Designing a minibinder against YwnA

Our target is YwnA, a putative helix-turn-helix transcriptional regulator from Bacillus subtilis. The site is a surface of helices and loops that mixes acidic side chains with hydrophobic ones. Everything said here about structure and binding is a model's prediction, and none of it is an experimental finding.

Here is the target: MINSRLAVAIHILSLISMDEKTSSEIIADSVNTNPVVVRRMISLLKKADILTSRAGVPGASLKKDPADISLLEVYRAVQKQEELFAVHENPNPKCPVGKKIQNALDETFESVQRAMENELASKSLKDVMNHLF

And here is our starting binder, 65 residues long: SREEPLREMARWAIRTLRKIRRRAPPGDRRRLMESAIRLARSYFRKMGRDDPALAERLAQRVAAQ

In silico complex, binder last:
Amino acid sequence: MINSRLAVAIHILSLISMDEKTSSEIIADSVNTNPVVVRRMISLLKKADILTSRAGVPGASLKKDPADISLLEVYRAVQKQEELFAVHENPNPKCPVGKKIQNALDETFESVQRAMENELASKSLKDVMNHLF
Amino acid sequence: SREEPLREMARWAIRTLRKIRRRAPPGDRRRLMESAIRLARSYFRKMGRDDPALAERLAQRVAAQ
Repeated sequence: MINSRLAVAIHILSLISMDEKTSSEIIADSVNTNPVVVRRMISLLKKADILTSRAGVPGASLKKDPADISLLEVYRAVQKQEELFAVHENPNPKCPVGKKIQNALDETFESVQRAMENELASKSLKDVMNHLF
Repeated sequence: SREEPLREMARWAIRTLRKIRRRAPPGDRRRLMESAIRLARSYFRKMGRDDPALAERLAQRVAAQ
């Protein structure tokens, strides 16, 4: 299941790949969100070197071919950092059974996270765009 | 199957143009309409290669809005 941030980012990238001059307002209408969210996502995608812009030219463009943009790098560009590291902020349990269960849950969650990331790494923006268009 | 996505894009573009005309601030209306039309044309050009006659008809319909 694609979370809303990843889905929104993929939608934005697909529209930009079609027309790099598309306004954030039109993108927001297509995505069903507000232009502030779209502009923030574009900023994150620029920071991740997925999008680029040029001085004096409105809009943004893909920095590389959609086939070369993995879904993992899109996910990482827009995922909240807090969600990636929250697991390491837990206080120690006072019960030995609680400590063992907490360690096992941490291992399970990390395994699930790794499996998800491996799957996202195996797919490109072009793969998704081929199913959309 | 490839015909339906083109028609869906045209329907979305036409609805969006009507919404802009009705609700956009007067200073933004032309810019936003041009953006929606340009996006739809880019979609028809890229995704309508297998049916260029349909793609052209839909582009004209959107532009006539």

Two binder helices meet the target. On helix 1, Trp12, Thr16 and Lys19 gather around the target's Asp29. Helix 2 runs past the target's Glu25 and Asp19 toward its Met18 and Phe133. Each mutant is made from the best design so far, which we call the parent, and substitutions are always in the binder.

1. Once T16H/A36M/R38Q is made, the binder is predicted to grip far more loosely than the parent. In the parent, Thr16 hydrogen-bonds to target Asp29, Ala36 grazes target Ile26, and Arg38 forms a salt bridge with target Asp19. The mutant has no reliable pose. Losing that charge pair may matter, but we cannot separate the three substitutions.

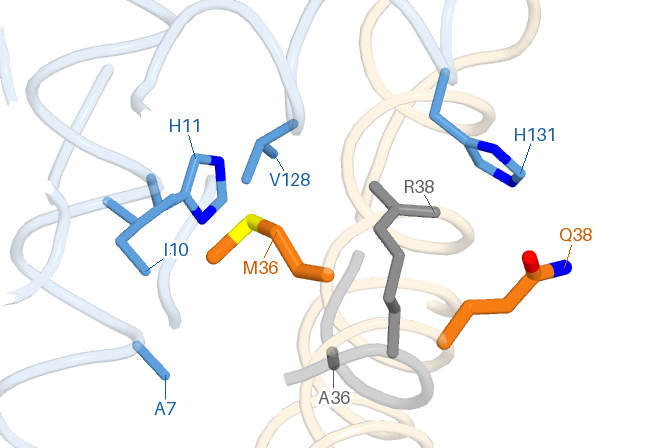
R38Q and A36M with the parent superposed, showing old side chains in gray, new ones in orange, and target residues including Ile10, His11 and Val128 in blue. The close-ups each come from a single predicted structure, whose polar contacts are dashed; the discussion ignores those that don't recur across predictions.

2. We try R31K/R38K/Y43W, and modelled binding drops sharply. The parent's arginines pair with target Glu25 and Asp19, while Tyr43 rests on target Met18 and Phe133. The new contacts are uncertain. All three substitutions keep their chemical class, so reach and shape may matter along helix 2.

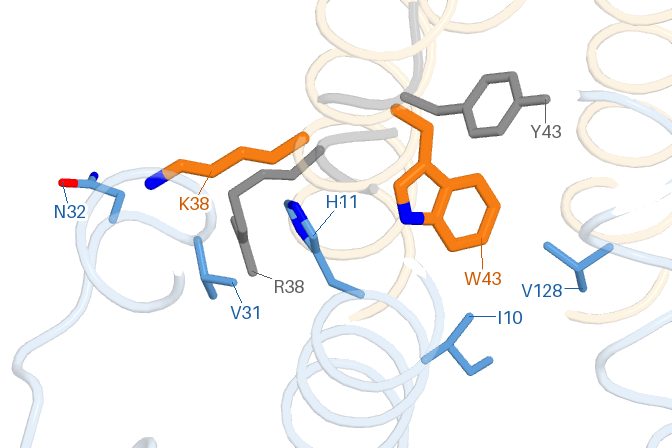
Y43W and R38K with the parent superposed, beside target His11, Val31 and Asn32.

3. The binder is altered by I20F/S42L, and its predicted grip is thereby greatly loosened. Ile20, on helix 1, only brushes target Ile26, while Ser42, on helix 2, hydrogen-bonds to the backbone of target Met18. Both replacements add bulk and leucine lacks the hydroxyl, but without a trustworthy pose the cause stays open.

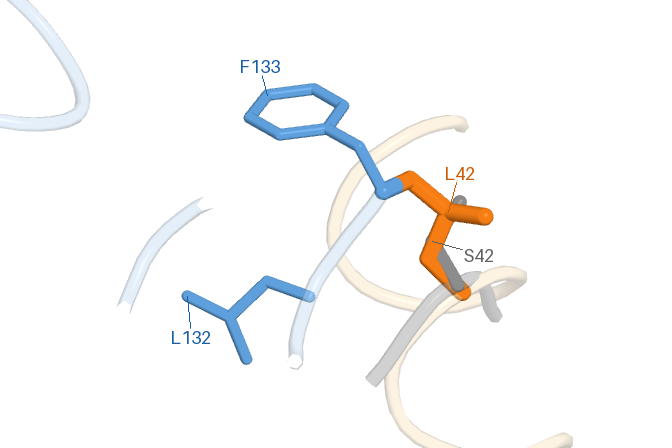
S42L with the parent superposed, beside target Leu132 and Phe133.

4. Mutant W12Q/K46I is classed by the model as affinity-reducing. Trp12 covers target Ile26 and Ser30 and hydrogen-bonds to Asp29, while Lys46 reaches the backbone of target Ser17. The mutant cannot be placed with confidence. Giving up either the broad ring or the long, charged side chain could be responsible.

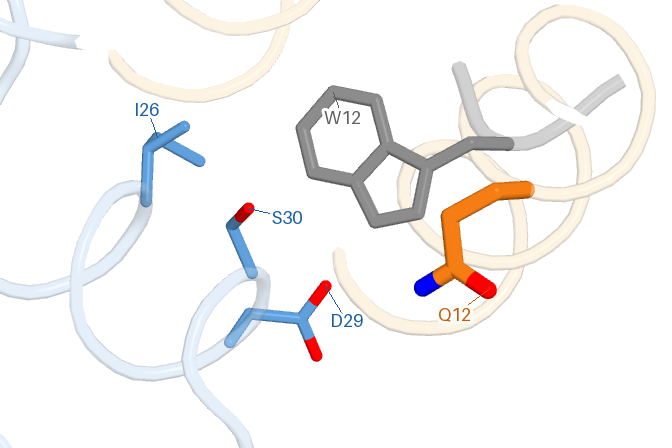
W12Q beside target Ile26, Asp29 and Ser30.

5. With W12S/L39F/K46N in place, we expect a much looser grip than the parent's. Positions 12 and 46 both shrink, and Leu39, which nestles against target Leu15 and Met18, becomes a larger, rigid ring. Lost surface and crowding are both plausible, though there is no dependable pose to check.

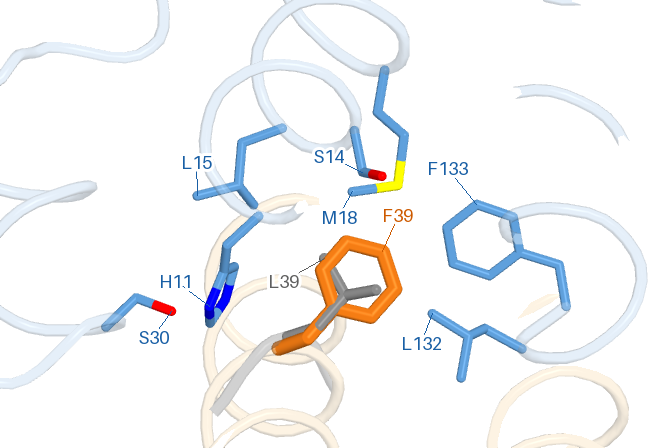
L39F with the parent superposed, among target Leu15, Met18, Leu132 and Phe133.

6. We try W12T/Y43I, and binding falls, according to the model. Smaller, branched side chains replace the rings lying against target Ile26 at one end of the site and Phe133 at the other. Their placement is unresolved, but they probably cover less hydrophobic surface.

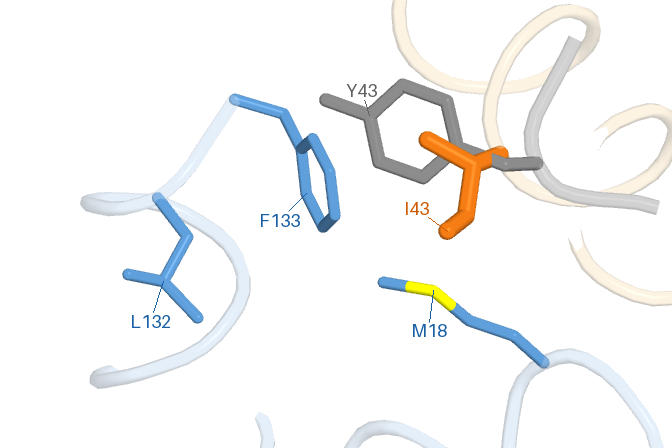
Y43I beside target Met18, Leu132 and Phe133.

7. Altering the binder by K19H/S35V loosens its computed grip severely. Lys19 forms a salt bridge with target Asp29, and Ser35 hydrogen-bonds to target Ser23. Histidine is mostly neutral and valine has no hydroxyl, so both interactions are presumably at risk. No clear pose emerges, and the starting design remains the parent.

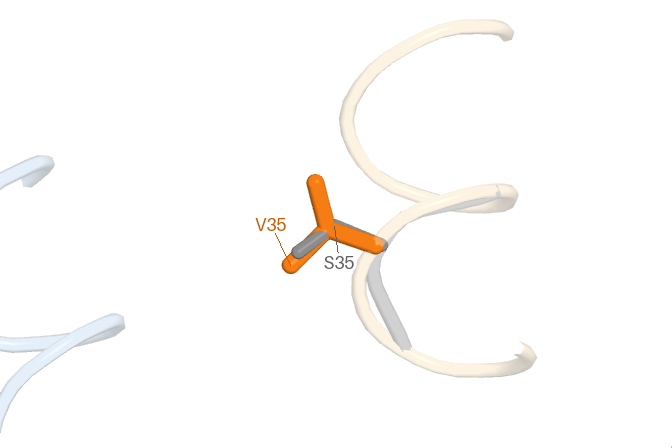
S35V with the parent superposed and no target residue near enough to draw.

8. Mutant T16L/F44Y is predicted to be strongly affinity-enhancing. Threonine's hydrogen bond to target Asp29 gives way to leucine lying against both Ile26 and Asp29, although binder Trp12 loses its contact with Ile26. Position 44 makes no lasting target contact either way. Covering the hydrophobic Ile26 with leucine, which also suits a helix, is the likelier explanation. Both substitutions go forward.

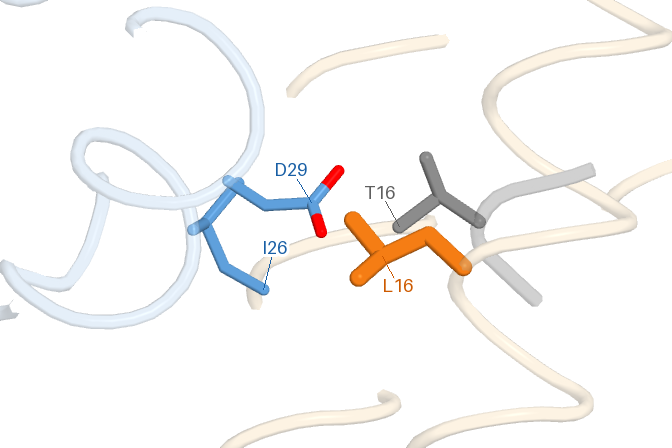
T16L beside target Ile26 and Asp29.

9. Once A36V/K46R/R61E is made, the binder is expected to grip more tightly than its new parent. Val36 presses against target Ile26, which alanine only grazes. Lys46 has no stable contact in this parent, whereas Arg46 hydrogen-bonds to the target's Ser17 backbone and lies along Met18 and Phe133. Position 61, on helix 3, holds no target contact before or after. Binder Trp12 also regains target Ile26. Fuller coverage of both hydrophobic patches may explain the gain, and all three substitutions stay.

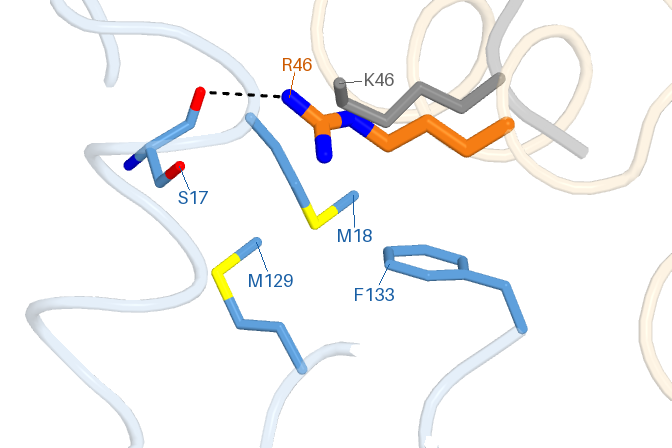
K46R beside target Ser17, Met18, Met129 and Phe133.

10. We try M33E/S35A/Y43F, and predicted binding drops steeply. Ala35 loses serine's hydrogen bond to the backbone of target Ser23. Phe43 keeps tyrosine's contacts with target Met18 and Phe133, but binder Arg46 slips off Phe133. Position 33 does not engage the target in either form, though a new charge there might unsettle the binder's fold. Any of these could contribute.

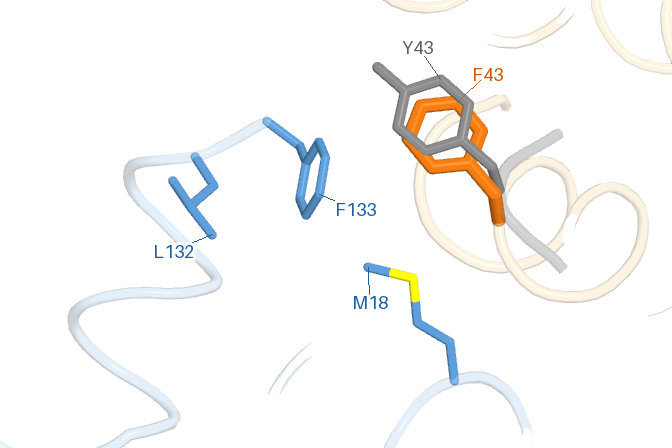
Y43F beside target Met18, Leu132 and Phe133.

11. The binder is altered by L16T/R46K, which loosens its modelled grip. Both positions revert to their starting residues. Thr16 merely skims target Ile26 and Asp29, where leucine sits snugly, and Lys46 keeps target Met18 and Phe133 but lacks the hydrogen bond to Ser17. This supports Leu16 and Arg46 as a pair, without telling us which matters more.

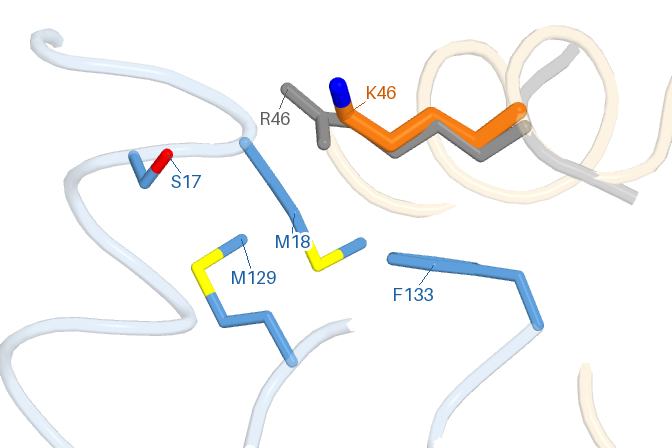
R46K beside target Ser17, Met18, Met129 and Phe133.

12. Mutant I20F/R38N/L39R is computed to be strongly affinity-reducing. Asn38 cannot keep arginine's salt bridge to target Asp19. Arg39 puts a charge where leucine meets the target's hydrophobic Leu15 and Met18, and Phe20 adds bulk near target Ile26. These remain suspects only, since the mutant's pose is unreliable.

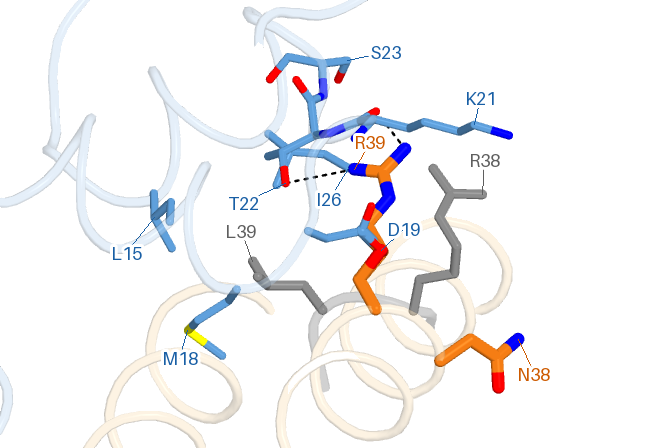
L39R and R38N beside target Leu15, Met18, Asp19 and Lys21.

13. Once S35Y/Y43W is made, the predicted grip is far looser than the parent's. Ser35 sits close enough to hydrogen-bond to the target's Ser23 backbone, and Tyr43 already fits against target Met18 and Phe133. The larger rings may have no room, though the model settles on no convincing arrangement.

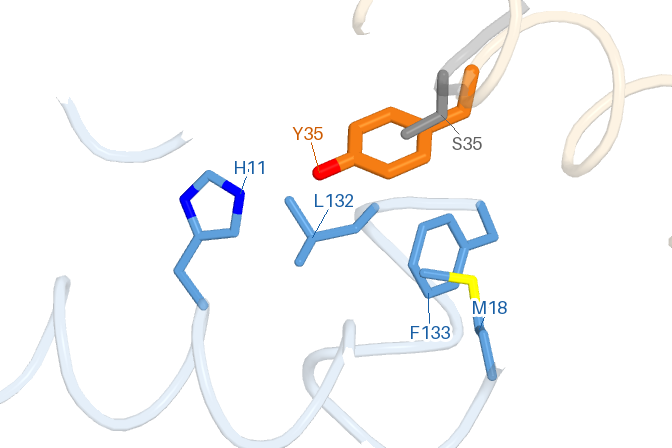
S35Y with the parent superposed, beside target His11, Met18, Leu132 and Phe133.

14. We try L32E/S42Y, and binding rises, according to the model. Tyr42 gives up serine's hydrogen bond to the backbone of target Met18, but spans both Met18 and Phe133. Glu32 replaces leucine's contact with target Glu25 by a nearby like charge, which ought to repel. Elsewhere, binder Ser35 switches its hydrogen bond from target Ser23 to Asp19, binder Arg46 gains one to target Asn130, and binder Arg38 lets go of target Lys21. The new ring may outweigh the repulsion, but neither substitution is tested alone. Both are kept.

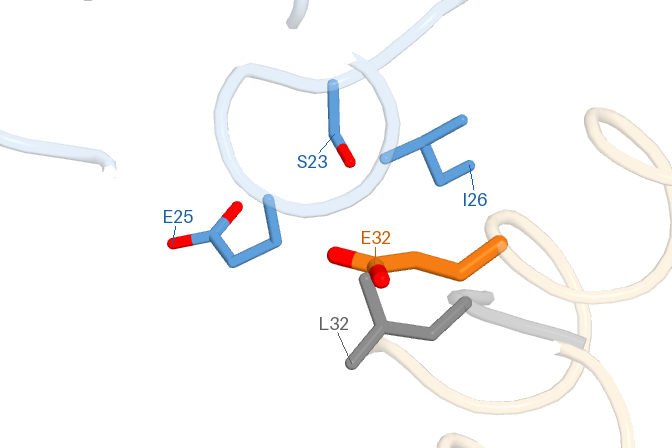
L32E beside target Ser23, Glu25 and Ile26.

That mutant is our best design, carrying T16L/L32E/A36V/S42Y/F44Y/K46R/R61E. It is predicted to bind far better than the start, with a confidently modelled interface.

Its sequence is: SREEPLREMARWAIRLLRKIRRRAPPGDRRREMESVIRLARYYYRRMGRDDPALAERLAQEVAAQ

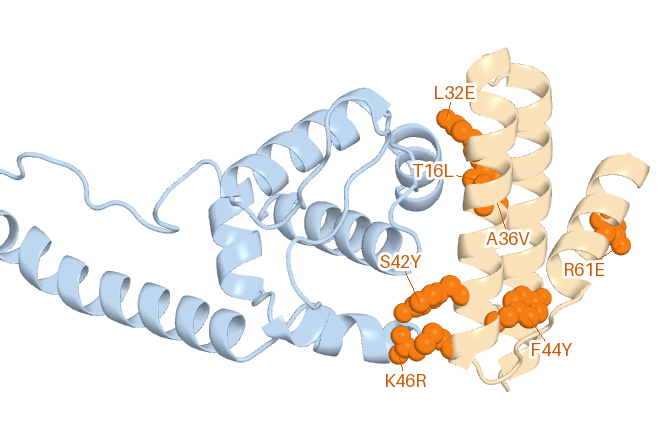
The whole final complex, with the target pale blue, the binder pale orange, and side chains that differ from the start as orange spheres.

So what does this target want? The predictions favor hydrophobic cover over two patches. Around target Ile26, the binder supplies a broad ring at Trp12 and aliphatic side chains at Leu16 and Val36. Across target Met18 and Phe133, it supplies Leu39, the rings of Tyr42 and Tyr43, Met47, and the long side chain of Arg46, which also offers a hydrogen bond. Alongside those patches, the predictions favor positive charges facing the target's aspartates, Lys19 for Asp29 and Arg38 for Asp19, and a small hydrogen-bonding residue at binder position 35.

They argue against shrinking the binder's Trp12, replacing Ser35, Arg38 or Tyr43, or putting a ring or a charge at position 39. Because every mutant combines substitutions, each of those warnings is an inference. The binder's Glu32, Tyr44 and Glu61 may simply be passengers, so the features to copy are the covered patches and the paired charges beside them.